Fitting a nanobody to an SseB-like protein

The surface this nanobody covers is a patch of strands and loops on a type III secretion system SseB-like protein from Kribbella. It is built mainly from two stretches of the target chain, one near each end. Between them they offer greasy methionine side chains, acidic glutamates and backbone groups available for hydrogen bonding.

The target sequence: MSEYLVAPMEEPDWVVSAEELAAALRERWPLARVGLGAVEGSSMLLEALIPLQPAPRELGVALSGTGQAVTLEPADLEAAAEFAVWFAGTLLPGRGIHLIEPGSMRSVEIVAGVSADEVRAGLT

The starting nanobody: QVQLVESGGGLVQAGGSLRLSCAASGFTISSGIFYWYRQAPGKEREWVAAILVAVGKIEYADSVKGRFTISRDNAKNTVYLQMNSLKPEDTAVYYCYVKSKGDYWGQGTQVTVSA

This is the structural model for those sequences.
Amino acid sequence: MSEYLVAPMEEPDWVVSAEELAAALRERWPLARVGLGAVEGSSMLLEALIPLQPAPRELGVALSGTGQAVTLEPADLEAAAEFAVWFAGTLLPGRGIHLIEPGSMRSVEIVAGVSADEVRAGLT
Amino acid sequence: QVQLVESGGGLVQAGGSLRLSCAASGFTISSGIFYWYRQAPGKEREWVAAILVAVGKIEYADSVKGRFTISRDNAKNTVYLQMNSLKPEDTAVYYCYVKSKGDYWGQGTQVTVSA
């Protein structure tokens, strides 16, 4: 399991609403456990833990305090790529964002119509 | 027109410190990923530290964590690498690199760490 970042490469003119992200997460992953901003000791606007198949795979999601970046931890590359494509298409259509592997600093742009498999290939 | 110019390299004894600078001209640092890379003789160029400017996320190679610190000064249009507790294996040419709408490399600055 690794850490990934979903973020813009250029200064964004947008902010993701924690409430809209929470609603979208619950719709897409009904078993997700989602906590908004009031979590003690957290500077994140949203934190979520998504159980994945097969158990015990999980995807941890944290929306930054600025609403302009998402940290995915724990994550595997398959889950991170699926999330990034879903996130871009659902919450930031037409905006420039990337999936970034912090440990290697490799990145792939999430372009309109890109598949999760293509995103995974850009990081392998 | 776009240039990255490194400075601050030199000869230092093991355990010493150096601060590298990467002055940018021909554009304003505001986006992209800024890297410090290094290349030892006979080896491939490797990344050392990076900063994703848009969100302020910083990453280090495991070999330098806790010893090196990347930072920036937007007013001076400059990125820095503070290198502490230097070891002979840190000897290399250090390069500044930015990945944005294009790829730009600096000329490199030599760092030599003597035993």

Residues are numbered sequentially along each chain, not by an antibody scheme. Every structure and binding effect described here is predicted by computer, and none has been measured at the bench.

In the starting model, the nanobody's first binding loop, CDR1, lies against target Met9, Glu10 and Met105. CDR2 runs along the target from Glu3 to Glu10 and also reaches Met105, while CDR3 pairs a lysine with Glu10. Framework residue Trp47 rests on target Gly103 and Ser104. This design is the first running best, and each mutant is built from the running best and compared with it.

The first mutant, E59N with S100G, scores below the starting design. Glu59 in CDR2 lies against target Pro102 and Met105, with its negative charge close to that of target Glu3. Asparagine removes that charge, but the mutant settles into no reliable binding position. Ser100 in CDR3 has no lasting contact to lose, so the contacts do not explain the result.

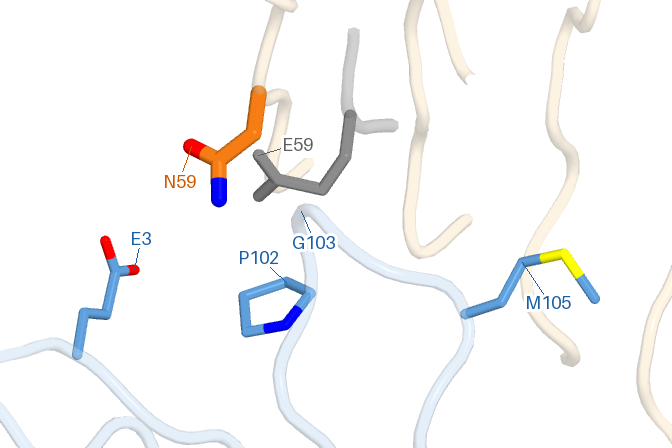
E59N is shown near target Glu3, Pro102, Gly103 and Met105, with the old side chain gray, the new one orange and the target residues blue. These views use one predicted model apiece and draw its polar contacts as dashes; the text goes by what most predictions agree on, which may be fewer bonds.

G32E with I33R is predicted to destabilize the complex severely. In CDR1, Gly32 forms a backbone-to-backbone hydrogen bond with target Met9, and Ile33 nestles against target Met9 and Met105. The mutant cannot be placed with confidence. Two large charged side chains probably suit this close, greasy contact poorly, though either could be responsible.

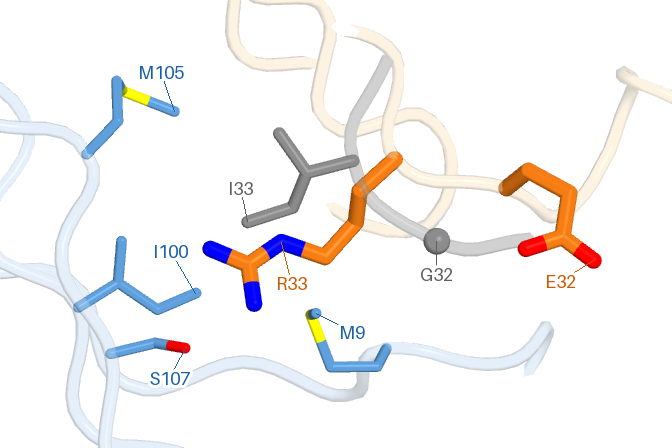
G32E and I33R are laid onto the earlier design's pose beside target Met9, Ile100, Met105 and Ser107.

With I33L and K101H, the modelled interaction gets weaker. Leucine keeps binder position 33 hydrophobic but changes the shape presented to the target's methionines. Lys101 in CDR3 forms a salt bridge with target Glu10, which a shorter, mostly neutral histidine is unlikely to reproduce. Both explanations are tentative, since the new contacts are unresolved.

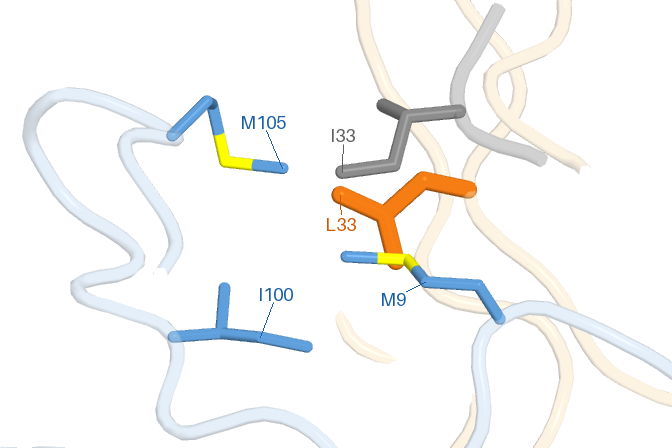
I33L is shown with target Met9, Ile100 and Met105.

Pairing S31R with K101H gives a mutant that scores below the running best. Ser31 in CDR1 sits against target Glu10, so an arginine there might in principle replace the charge lost from binder Lys101. No dependable arrangement emerges to support that idea. K101H is shared with the previous mutant, but neither isolates its effect.

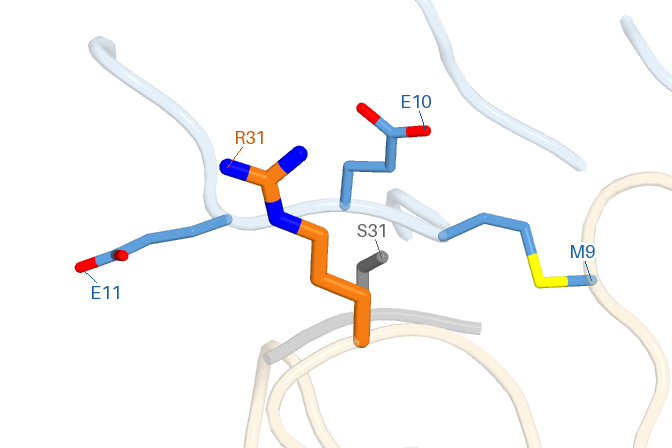
S31R is shown with target Met9, Glu10 and Glu11.

S30T with A54T scores far above the running best. In CDR1, Ser30 only grazes target Glu11, whereas Thr30 rests against it. In CDR2, Thr54 keeps alanine's contacts with target Pro8 and Glu10, reaches Met9 as well, and hydrogen bonds to the backbone of Pro8. Elsewhere, binder Glu59 gains contact with target Gly103, and binder Tyr35 loses its packing against target Met105 while still hydrogen bonding to the backbone there.

Threonine offers a hydroxyl and a methyl group in a small space, which plausibly suits a target loop with both exposed backbone and carbon surface. The gain belongs to the pair, and both mutations are carried forward in the new running best.

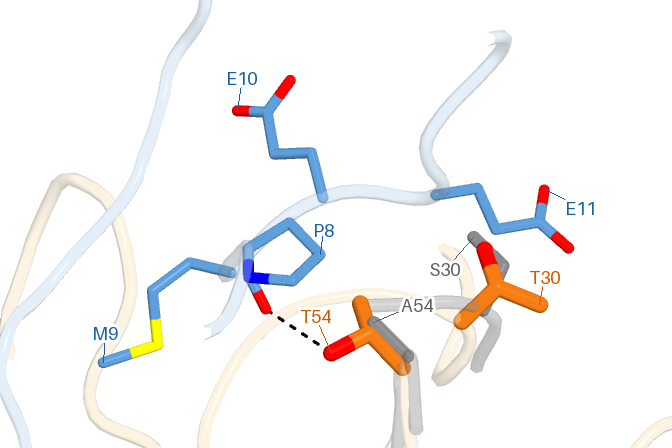
A54T and S30T are shown along target Pro8, Met9, Glu10 and Glu11.

The modelled interaction gets much weaker with K57L and K101R. Lys57 in CDR2 makes a salt bridge with target Glu3 and lies against target Leu5 and Met105. Leucine can supply the greasy surface but not the charge. Arginine preserves the charge at binder position 101, which now only brushes target Glu10. That makes position 57 the likelier cause, although the mutant's placement is uncertain.

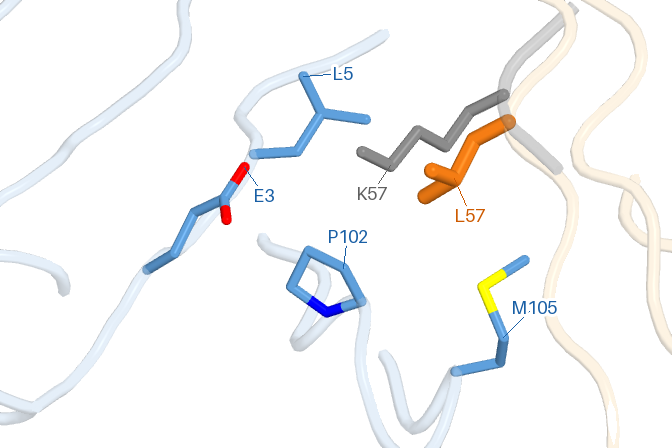
K57L is shown with target Glu3, Leu5, Pro102 and Met105.

Next come I33Q and K57Y, which together score far below the running best. Glutamine puts a polar amide where binder Ile33 meets target Met9 and Met105, and tyrosine cannot replace the salt bridge from binder Lys57 to target Glu3. The model finds no convincing fit, and either mismatch could account for that.

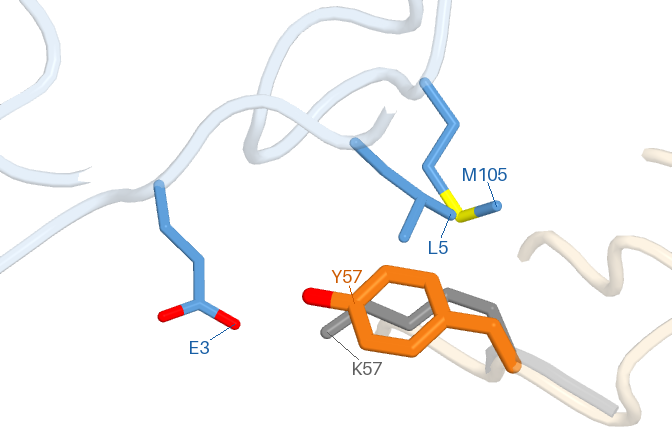
K57Y is shown with target Glu3, Leu5 and Met105.

Combining I33L with V55W is predicted to destabilize the complex greatly. Val55 in CDR2 sits against Ala7 on a target strand, where tryptophan may simply be too large. Leucine again reshapes binder position 33 beside target Met9 and Met105. Without a trustworthy structure for the mutant, both remain guesses.

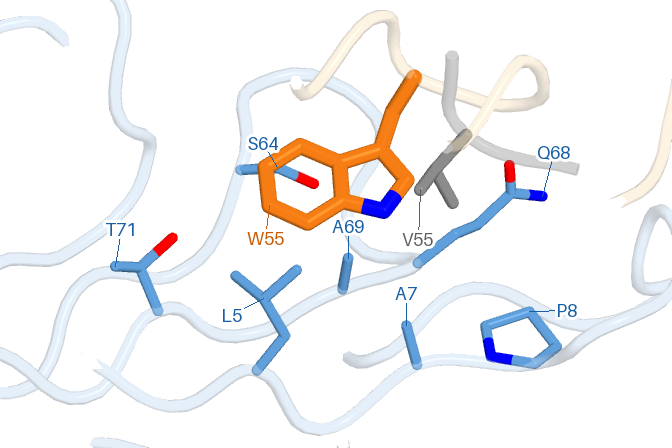
V55W is shown among target residues including Leu5, Ala7, Pro8 and Ala69.

The mutant carrying Y35A and I51E scores below the running best. Binder Tyr35 hydrogen bonds to the backbone of target Ser104 and Met105, and binder Ile51 lightly touches Met105. Neither replacement keeps a steady contact with the target. Binder Leu52 gains packing against target Ile100, while binder Val55 loses its packing against Ala7. Alanine has neither tyrosine's reach nor its hydroxyl, so the missing hydrogen bonds are a reasonable explanation.

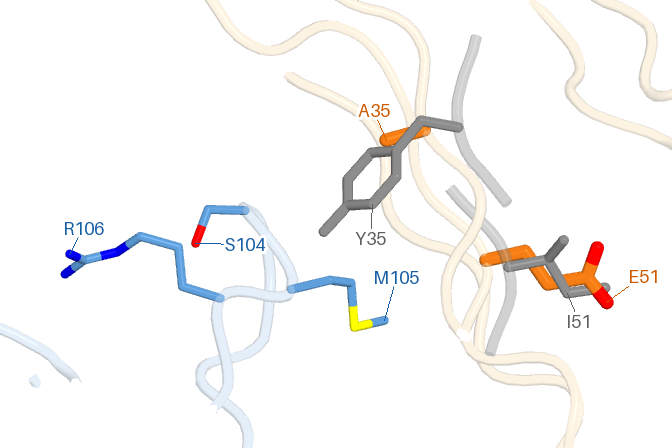
Y35A and I51E are shown with target Ser104, Met105 and Arg106.

I51T with K101H makes the modelled interaction much weaker. The original binder residues make only glancing contacts, Ile51 with target Met105 and Lys101 with target Glu10, yet the mutant has no well-defined binding position. Such light contacts do not explain so large a drop.

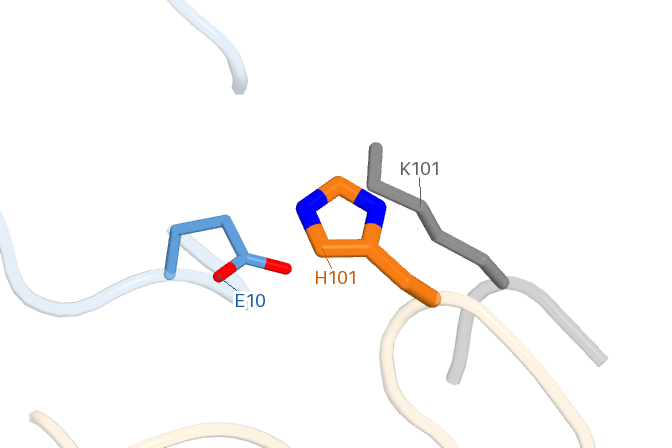
K101H is shown beside target Glu10.

T54H and E59N together score far below the running best. Histidine puts a bulky ring where binder Thr54 fits against target Pro8, Met9 and Glu10, and it removes the hydroxyl suited to bonding with the Pro8 backbone. Asparagine shortens binder residue 59, which lies against target Gly103 and Met105. Crowding at position 54 is plausible, but the new contacts cannot be read reliably.

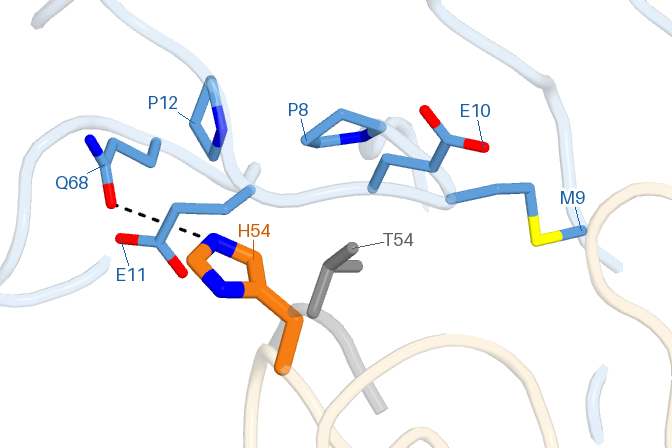
T54H is shown with target residues Pro8 through Pro12 and Gln68.

The pair Y35D and L52I is predicted to destabilize the complex sharply. Aspartate is probably too short to reach the backbone of target Ser104 and Met105 as binder Tyr35 does. Binder Leu52 skims a hydrophobic area that includes target Leu5, Met9 and Ile100, and isoleucine's different branching may fit it less well. The mutant yields no clear binding geometry to test either idea.

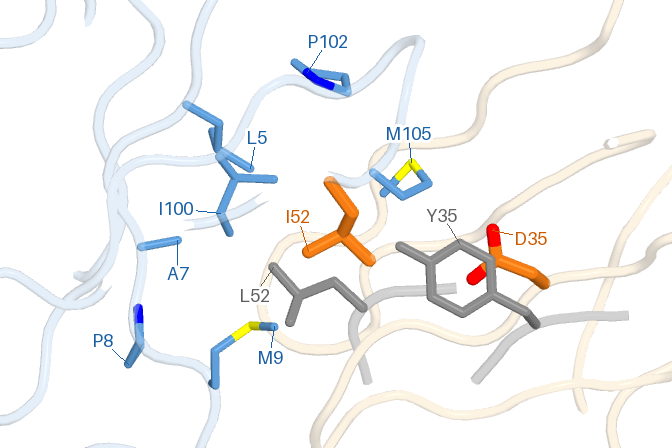
L52I and Y35D are shown with target residues including Leu5, Met9, Ile100 and Met105.

With Y35N and K57F, the modelled interaction becomes far weaker. Binder Asn35 only brushes target Met105, and tyrosine's hydrogen bonds to the target backbone are gone. Binder Phe57 still lies against target Leu5 but gives up the Glu3 salt bridge and the Met105 contact. The changes spread: binder Trp47, Val55 and Glu59 lose their packing against target Ser104, Ala7 and Gly103 respectively, and Glu59 ends up near the like charge of target Glu3. This suggests that the long, polar-tipped side chains at positions 35 and 57 help hold their neighbours in place.

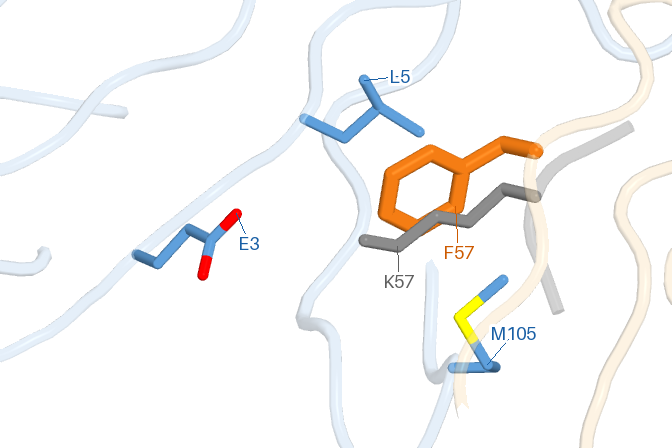
K57F is shown with target Glu3, Leu5 and Met105.

G32I with K99N scores far below the running best. Binder Gly32 hydrogen bonds to the backbone of target Met9, while Lys99 in CDR3 just reaches target Ser107. The mutant's position on the target is uncertain. As with glutamate earlier, a side chain at position 32 may obstruct the close approach of the two backbones, though a second mutation clouds both cases.

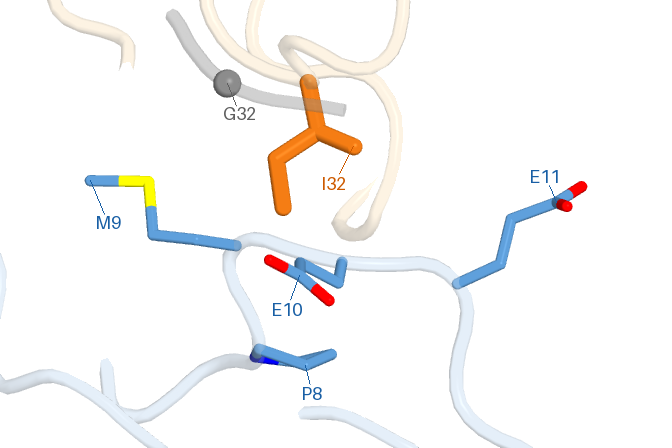
G32I is laid onto the earlier design's pose beside target Pro8, Met9, Glu10 and Glu11.

V55T with E59N is predicted to stabilize the complex. Binder Asn59 stays against target Met105 and forms a hydrogen bond to the backbone of Gly103, where glutamate only packed. Binder Thr55 trades valine's firmer contact with target Ala7 for light touches on Leu5, Ala7 and Ala69. Nearby, binder Ile33 and Leu52 both settle against target Ile100, with Ile33 giving up its packing against Met105.

An amide can donate a hydrogen bond, which a charged glutamate cannot, and that may suit this target loop. However, E59N also appears in two mutants that score lower, so any benefit depends on the accompanying changes. Both mutations are carried forward in the new running best.

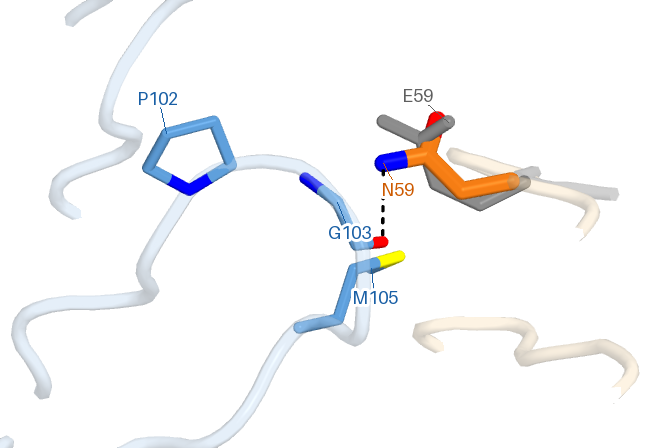
E59N is shown with target Pro102, Gly103 and Met105.

L52A with T54G leaves the modelled interaction much weaker. Alanine cuts back the binder side chain that lies against target Ile100, and glycine removes the threonine side chain that fits along target Pro8, Met9 and Glu10. No reliable complex emerges, consistent with a loss of packing and hydrogen bonding and perhaps a floppier CDR2.

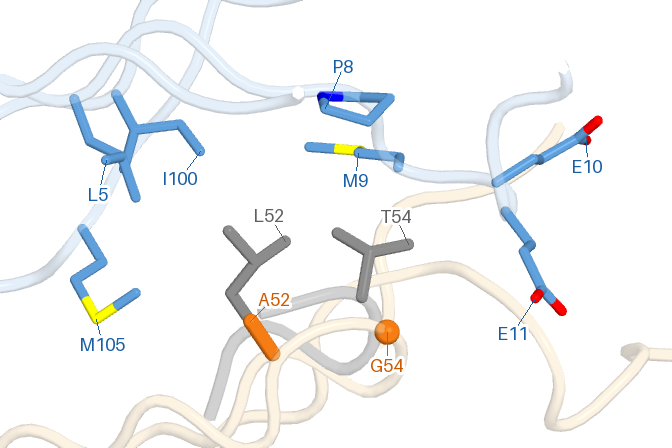
T54G and L52A are laid onto the earlier design's pose near target residues including Pro8, Met9, Glu10 and Ile100.

The best design overall carries S30T, A54T, V55T and E59N. It scores far above the starting nanobody, and its interface is predicted with moderate confidence.

Its sequence: QVQLVESGGGLVQAGGSLRLSCAASGFTITSGIFYWYRQAPGKEREWVAAILVTTGKINYADSVKGRFTISRDNAKNTVYLQMNSLKPEDTAVYYCYVKSKGDYWGQGTQVTVSA

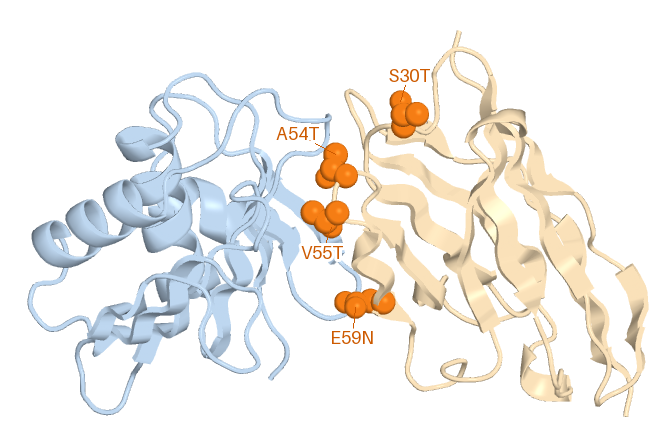
The whole final complex is shown with the target pale blue, the binder pale orange and the side chains that differ from the start as orange spheres.

The predictions favor a binder that hydrogen bonds to this target's backbone. In the best design, Gly32 pairs with target Met9, Thr54 with Pro8, Tyr35 with Met105, Asn59 with Gly103 and Lys99 with Ser107. That points to no side chain at binder position 32, a small hydroxyl-bearing one at 54, a long one at 35 and, in this setting, a neutral amide at 59. Threonines at 30 and 55 accompany the gains, though neither makes a firm contact in the final model.

Around those bonds, the models favor hydrophobic side chains of matching shape: binder Ile33 and Leu52 against target Ile100, Ile33 also against Met9, Ala50 against Met105, and Trp47 over Gly103 and Ser104. Lysines at binder positions 57 and 101 answer the negative charges of target Glu3 and Glu10.

The predictions disfavor mutants that add bulk at binder positions 32, 54 or 55, shorten Tyr35, reshape Ile33 or Leu52, strip Thr54 of its side chain, or remove the positive charge at 57 or 101. Because every mutation is tested with a partner, these preferences are inferences from pairs, not verdicts on single residues.